# Designing an antibody Fv against repressor LexA from Pedobacter cryoconitis

The target, LexA: MKKEGLKTEEVDGTMIIVGKNIVKFRKLKGLSAERLGILCDVEQASISKYENGKVWPNLKTLSKIASALGIKIVQLFED

The starting Fv, numbered sequentially along each chain: VH: EVQLVQSGAEVKKPGASVKVSCKASGYTLDDYEVYWVRQAPGQGLEWIGEIDTSDLIKNFNEKFKSRATLTVDTSTSTAYLELSSLRSEDTAVYYCARGNWAKYWGQGTLVTVSS VL: DIQMTQSPSSLSASVGDRVTITCKASQNIGRKLAWFQQKPGKAPKGLIRSASTLRSGVPSRFSGSGSGTDFTLTISSLQPEDFATYYCQQQDSLPLTFGQGTKVEIK

Here is the predicted structure of the unmutated complex.
């Protein structure tokens, strides 16, 4: 890439979408952040950070989250 | 120092309701779930339910779902379990516990249901 | 509901003994198992989370193992303060369920 790299706003926007979808789908399943964390073997504080768009979960973690929520991973990225 | 202090022992008649309080100190109540567990005399532990203190999602053991109410008052840092339509088999010590795998527990509240 | 079956229901042991308590789940729960200790008249105390992770402040003589359906709590050298009732709990599926307990008594 010889012009511009990724803009912070575009990266943050995707993180926000993923975070909102984690909240949406866990609430549909009646799962608290702590319950989701236990199911994914992830600390509850990390789930909160993902939901708030503060930290990117790695692909392995996203796969565990999608599995725990009973959805396909692509659904976490849908606006 | 984290503490969970529960309300005192209660004696109730069948058909009544009881409301057990659990006051948290040493941490912000809405940072962790509250679990509720009971133990009948000489018996094991039974999970009643849980409430996420930040978004108020509740989960119940189906056995209690129609009779149990879980609430939180963040202004007083207090969680509540209310159990209605009491029966003699509801006689037990009722515990609250903080989330993160129940690291901290209240001292327990004995509820006795007798006619 | 997932049934949790502990064995034995009770045991007698001497200070210094190695004690093993088992917990069997009625279906695969992965590693989503906790162990609790309860002394008479007291609230339970968390010992182990996630099958094998020792909680802070718990003596290293306690250890947990297992995954799937079969789990074990081991006390490598029993101390006077370890005489209590021990419970396992699964956290895989709601409702959360406990084993019936194992009472460890001094011989």
């Amino acid at each position: 890439m010889k012009k511009e790299g990724l803009k912070t706003e575009e990266v943050d926007g995707t993180m926000i979408i993923v975070g909102k979808n984690i909240v949406k789908f866990r609430k549909l399943k009646g799962l608290s952040a702590e319950r989701l964390g236990i199911l994914c073997d992830v600390e509850q504080a990390s789930i909160s950070k993902y939901e708030n768009g503060k930290v990117w979960p790695n692909l392995k973690t996203l796969s565990k989250i999608a599995s725990a929520l009973g959805i396909k991973i692509v659904q976490l990225f849908e606006d | 120092e984290v503490q969970l202090v529960q309300s005192g022992a209660e004696v109730k008649k069948p058909g009544a309701s009881v409301k057990v309080s659990c006051k948290a100190s040493g941490y912000t109540l809405d940072d962790y779930e509250v679990y509720w567990v009971r133990q009948a005399p000489g018996q094991g532990l039974e999970w009643i339910g849980e409430i996420d203190t930040s978004d108020l999602i509740k989960n119940f053991n189906e056995k209690f779902k129609s009779r149990a109410t879980l609430t939180v008052d963040t202004s007083t840092s207090t969680a509540y379990l209310e159990l209605s339509s009491l029966r003699s088999e509801d006689t037990a010590v009722y515990y609250c516990a903080r989330g993160n795998w129940a690291k901290y527990w209240g001292q327990g509240t004995l509820v006795t249901v007798s006619s | 509901d997932i049934q949790m079956t502990q064995s034995p229901s009770s045991l007698s042991a001497s200070v210094g003994d190695r004690v093993t308590i088992t917990c069997k789940a009625s279906q695969n729960i992965g590693r989503k198992l906790a162990w609790f200790q309860q002394k008479p008249g007291k609230a339970p105390k968390g010992l182990i989370r996630s099958a094998s992770t020792l909680r802070s402040g718990v003596p290293s003589r306690f250890s947990g193992s297992g995954s799937g359906t079969d789990f074990t709590l081991t006390i490598s050298s029993l101390q006077p303060e370890d005489f209590a009732t021990y419970y396992c709990q699964q956290q895989d599926s709601l409702p959360l369920t406990f084993g019936q307990g194992t009472k460890v008594e001094i011989k």

None of these binders was made or tested, so every structure and binding effect is a computed prediction.

## VH N100S

With VH N100S, predicted binding stayed put relative to the starting design, our first reference. VH Asn100, in CDR-H3, had hydrogen-bonded to LexA Glu34 through its backbone, which serine could in principle also do. The variant's pose was too uncertain to tell.

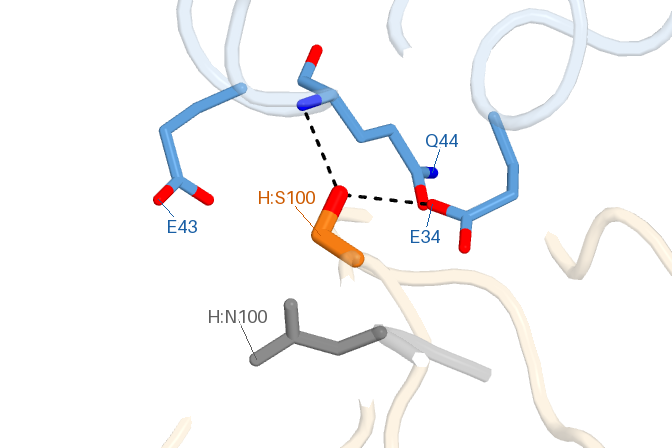
VH N100S with LexA Glu34, Glu43 and Gln44, showing the old side chain in gray, the new one in orange and target residues in blue. Throughout, dashed lines are the polar contacts of just the one model drawn; the discussion ignores those that don't recur across predictions.

## VH I57Q + N59Y

The VH I57Q + N59Y variant seemed, in the model, to bind about as strongly as the reference. In CDR-H2, VH Ile57 had rested against LexA Lys27 and Leu31, while VH Asn59 hydrogen-bonded to the backbone of LexA Gly30. Their replacements could not be placed reliably, so the tie went unexplained.

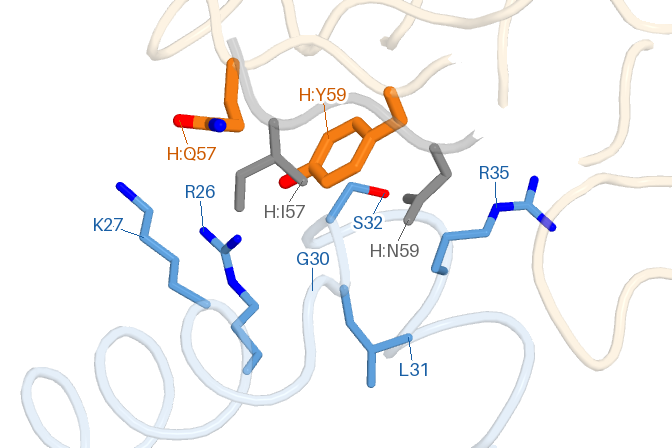
VH I57Q + N59Y with LexA Lys27, Gly30, Leu31 and nearby residues.

## VH G99R

The VH G99R variant's predicted affinity sank below the reference. VH Gly99, in CDR-H3, had only grazed LexA Glu34. Arginine might have paired with that acid, but no dependable pose emerged. Perhaps the loop needed glycine's small size or flexibility.

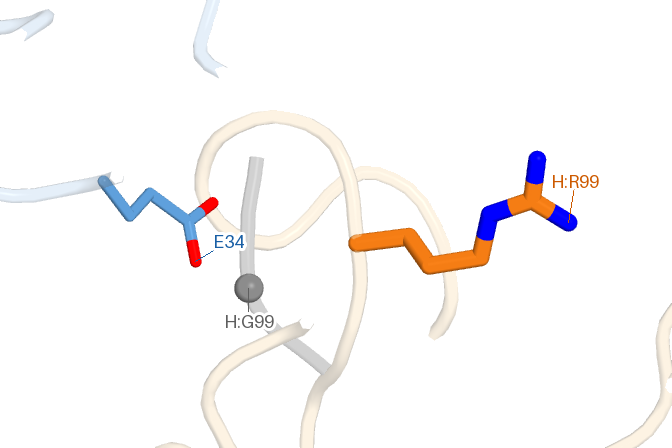
VH G99R with LexA Glu34.

## VH D55N + VL L96G

After VH D55N + VL L96G, computed affinity was reduced. VH Asp55, in CDR-H2, had formed a salt bridge with LexA Arg26 and leaned on Lys27. VL Leu96, in CDR-L3, had packed against LexA Arg35. The variant's pose was uncertain, and losing either the charge or the packing could have been responsible.

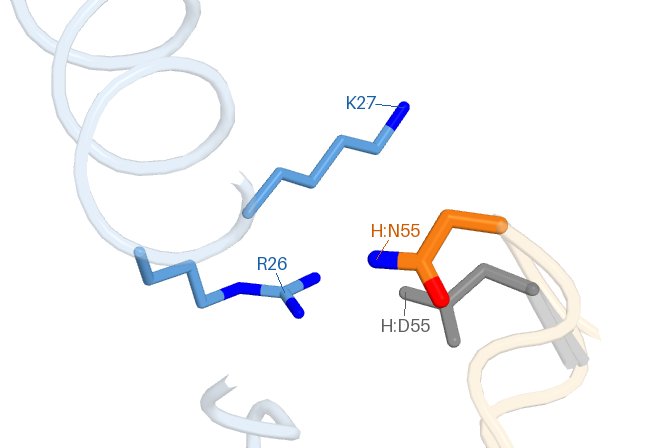
VH D55N with LexA Arg26 and Lys27.

## VH E33K + G99K

For predicted binding, VH E33K + G99K was detrimental. VH Glu33, in CDR-H1, had hydrogen-bonded to LexA Ser32 but sat close to the like-charged Glu34. Two lysines offered that acid an opposite charge, yet yielded no trustworthy pose. Given the G99R result, a long, positive side chain at VH position 99 may have been enough to hurt.

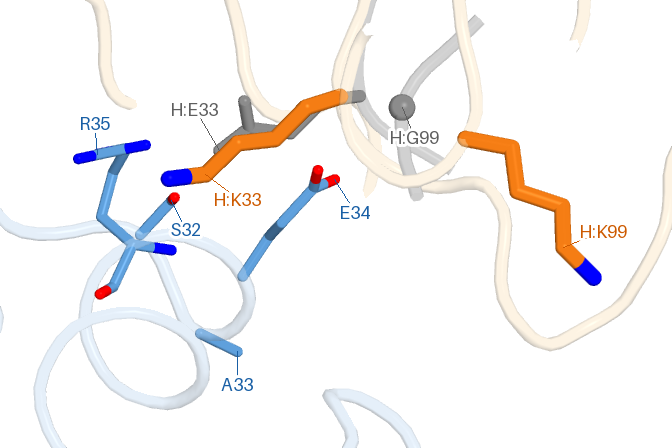
VH E33K + G99K laid onto the earlier design's pose, with LexA Ser32, Ala33, Glu34 and Arg35.

## VH D55E

With VH D55E, predicted binding went up. The aspartate had bridged only to LexA Arg26, whereas the glutamate formed salt bridges with both Arg26 and Lys27. One extra methylene apparently let the charge reach both basic side chains of this helix. Although VH Tyr35 stopped packing against LexA Glu34, this variant became the reference.

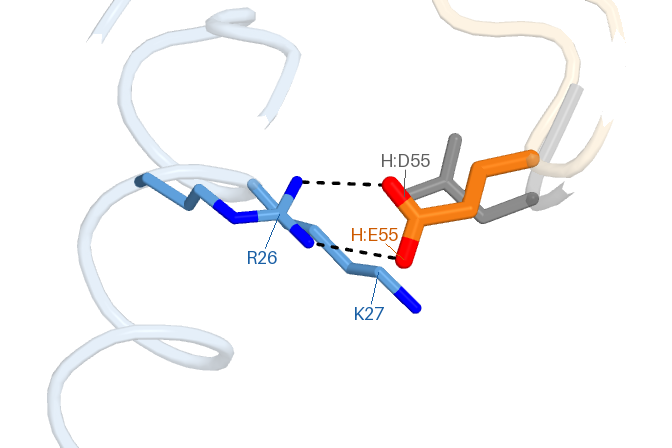
VH D55E with LexA Arg26 and Lys27.

## VL L96T

The VL L96T variant appeared to bind about as strongly as the reference in the prediction, and was not kept. The shorter threonine gave up leucine's packing on LexA Arg35, and VL Gln91 lost a hydrogen bond to that arginine. Possibly in compensation, LexA Asp41 gained a salt bridge from VL Arg49 and a hydrogen bond from VL Ser50.

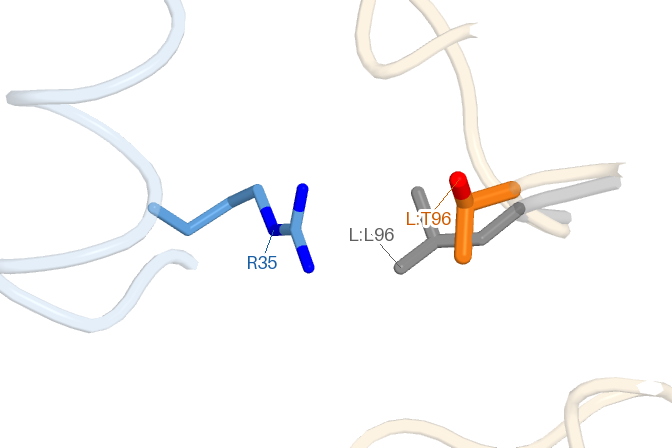
VL L96T with LexA Arg35.

## VL K32S

The VL K32S variant's modelled affinity fell below the reference. VL Lys32, in CDR-L1, had lain against LexA Leu39, while serine merely brushed Ile38. The contacts gained and lost elsewhere matched those in the neutral L96T variant, which suggested that the cost came from losing lysine's long side chain.

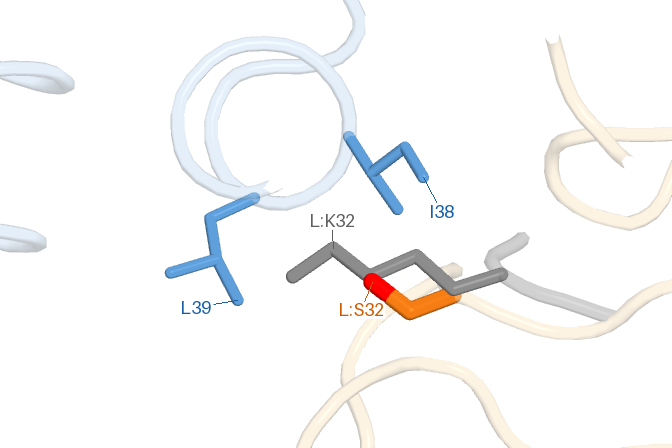
VL K32S with LexA Ile38 and Leu39.

## VH D52N + I57Y

After VH D52N + I57Y, predicted affinity was sharply reduced. VH Asp52 had packed against LexA Ser32, and VH Ile57 against LexA Gly30 and Leu31. Removing a charge or adding a bulky ring might have disturbed the fit of CDR-H2, but without a reliable pose the cause stayed open.

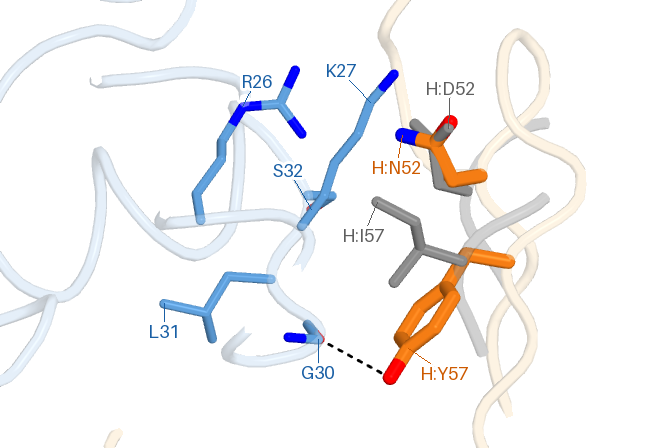
VH D52N + I57Y with LexA Gly30, Leu31, Ser32 and nearby residues.

## VH D31S + E33L

For computed binding, VH D31S + E33L was beneficial, and the variant became the reference. VH Asp31 had skimmed LexA Gln44, and the serine lightly touched Glu34 instead. VH Leu33 gave up glutamate's hydrogen bond to LexA Ser32, kept the backbone bond and packing with Glu34, and added packing on Arg35.

VH Tyr35 and Asn100 lost their hydrogen bonds to LexA Glu34. Removing two negative charges near that acid plausibly outweighed these losses, though neither swap was tried alone.

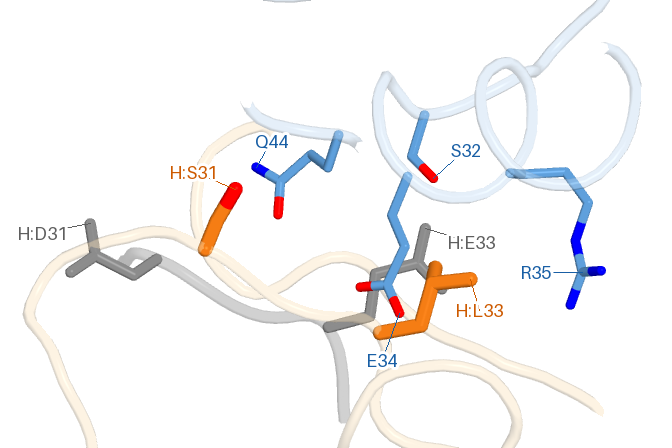
VH D31S + E33L with LexA Ser32, Glu34, Arg35 and Gln44.

## VH E50S

With VH E50S, predicted binding went down. VH Glu50, in CDR-H2, had formed a salt bridge with LexA Arg35, and the short, neutral serine made no lasting contact. VL Leu96 also came off that arginine, and VL Gln91 held it through the backbone instead of the side chain. The acid had probably anchored Arg35 between the two chains.

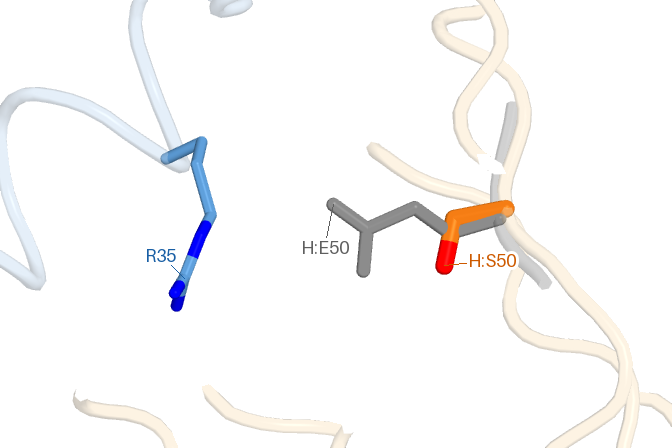
VH E50S with LexA Arg35.

## VH N100S + VL L94F

The VH N100S + VL L94F variant seemed, by prediction, to bind more strongly than the reference, and replaced it. VH position 100 only grazed LexA Glu34 before and after. In CDR-L3, VL Leu94 had hardly reached LexA Arg35, but phenylalanine packed against it, as a flat ring readily does with arginine. That made L94F the likelier contributor, although N100S had been neutral alone only in an earlier background.

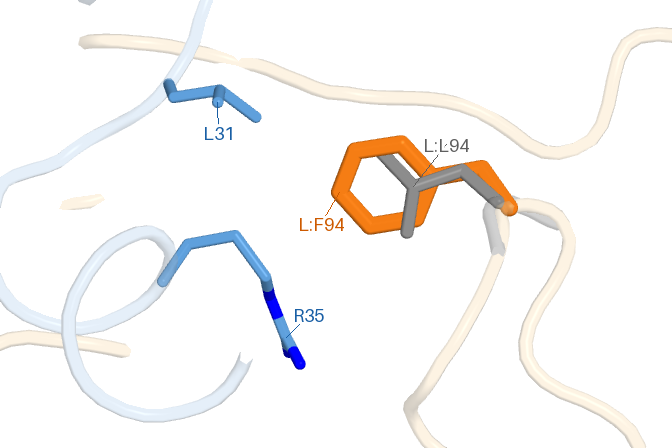
VL L94F with LexA Leu31 and Arg35.

## VH D30T + VL G30S

The VH D30T + VL G30S variant's expected affinity dropped below the reference. VH Asp30 had brushed LexA Gln44, but neither new residue held a target contact, so the effect was probably indirect. VH Ser100 gained bonds to LexA Glu34, while VH Tyr32 lost its hold on LexA Glu34 and Gln44, and VL Lys32 lost its bond to the backbone of LexA Leu39.

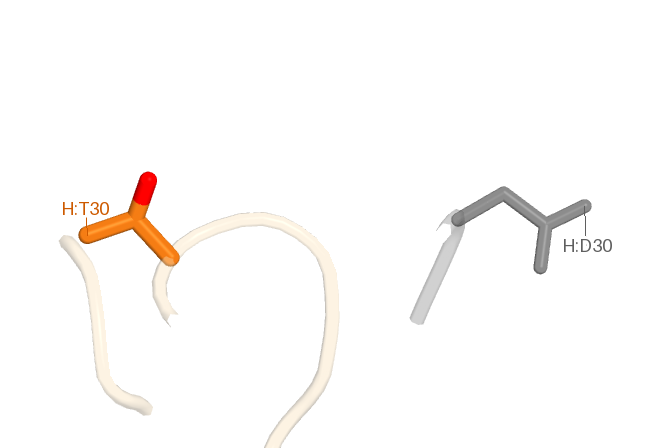
VH D30T with the old binder laid onto the new pose and no target residue close enough to draw.

## VL S52T

After VL S52T, predicted affinity was essentially unchanged, and the reference stood. Neither serine nor threonine at this CDR-L2 position kept in touch with LexA, so the extra methyl group presumably had little to act on.

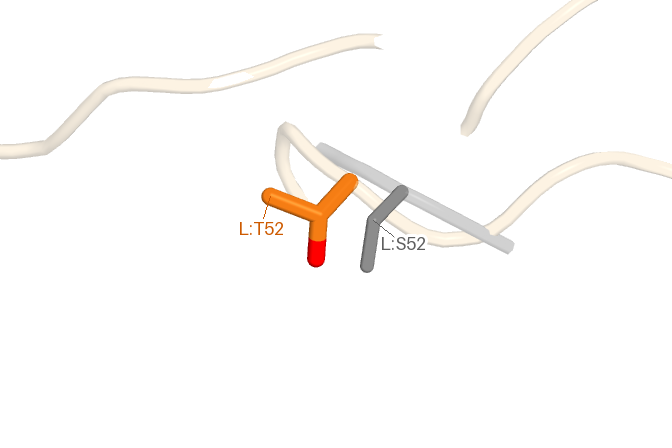
VL S52T, with no target residue close enough to draw.

## VH Y35F + D52P

For modelled binding, VH Y35F + D52P was severely detrimental. VH Tyr35 had lightly touched LexA Arg35 and Ile38, and phenylalanine lost even that. VH Pro52 still packed against LexA Ser32, but VH Tyr32 and Leu33 both lost their backbone bonds to LexA Glu34, and VH Tyr32 left LexA Gln44. The rigid proline or the missing hydroxyl may have shifted CDR-H1.

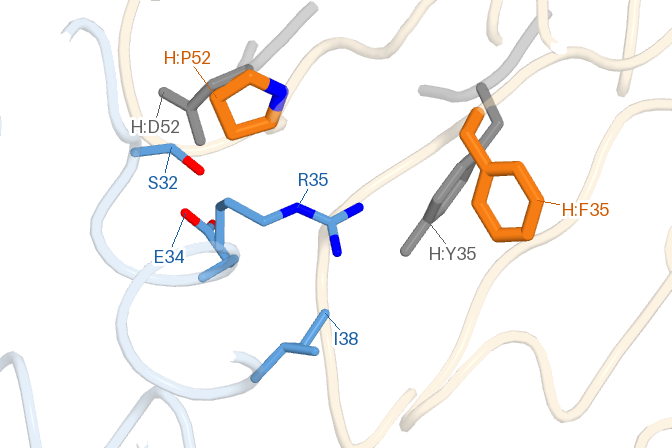
VH Y35F + D52P with LexA Ser32, Glu34, Arg35 and Ile38.

## VH Y32R + VL D92L

With VH Y32R + VL D92L, predicted binding held level, and the swaps were not kept. VH Arg32 preserved tyrosine's backbone bond to LexA Glu34 but not its packing on Gln44. VL position 92 only skimmed LexA Leu39 either way. A new salt bridge from VL Lys32 to LexA Asp41 may have offset the lost packing, which included that of VL Leu96 on LexA Arg35.

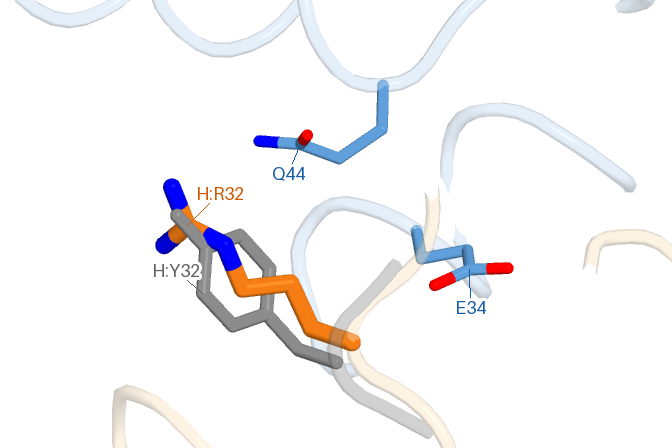
VH Y32R with LexA Glu34 and Gln44.

## The final design and what LexA wants

The best design carried VH D31S + E33L + D55E + N100S and VL L94F. It was predicted to bind far better than the starting Fv, with moderate confidence in the modelled interface.

Its sequence: VH: EVQLVQSGAEVKKPGASVKVSCKASGYTLDSYLVYWVRQAPGQGLEWIGEIDTSELIKNFNEKFKSRATLTVDTSTSTAYLELSSLRSEDTAVYYCARGSWAKYWGQGTLVTVSS VL: DIQMTQSPSSLSASVGDRVTITCKASQNIGRKLAWFQQKPGKAPKGLIRSASTLRSGVPSRFSGSGSGTDFTLTISSLQPEDFATYYCQQQDSFPLTFGQGTKVEIK

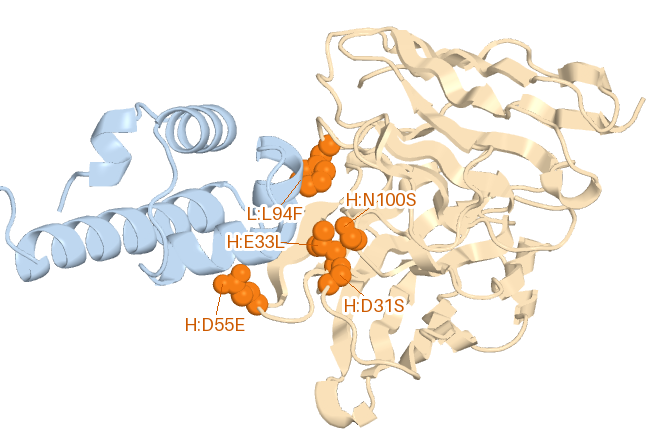
The final complex, with LexA in pale blue, the Fv in pale orange and side chains that differ from the start as orange spheres.

The predictions favored acids facing LexA's basic residues: a glutamate at VH 55, long enough to reach both Arg26 and Lys27, and another at VH 50 for Arg35. Around that arginine they favored an aromatic ring at VL 94, alongside VL Gln91 and Leu96, though the leucine was replaceable by threonine.

Near LexA Glu34, they favored uncharged residues, with VH Ser31 hydrogen-bonding to the acid and VH Tyr32 and Leu33 holding it through their backbones. A long lysine at VL 32 suited LexA Leu39. VH Trp101 on LexA Ile38 and VL Arg49 paired with LexA Glu43 also contributed contacts, but were never varied.

The predictions argued against shortening VH Glu50 or VL Lys32 to serine, and against long, basic side chains at VH 99. Replacing VH Asp52 also looked risky: both variants that did so fared far worse, although each carried a second swap.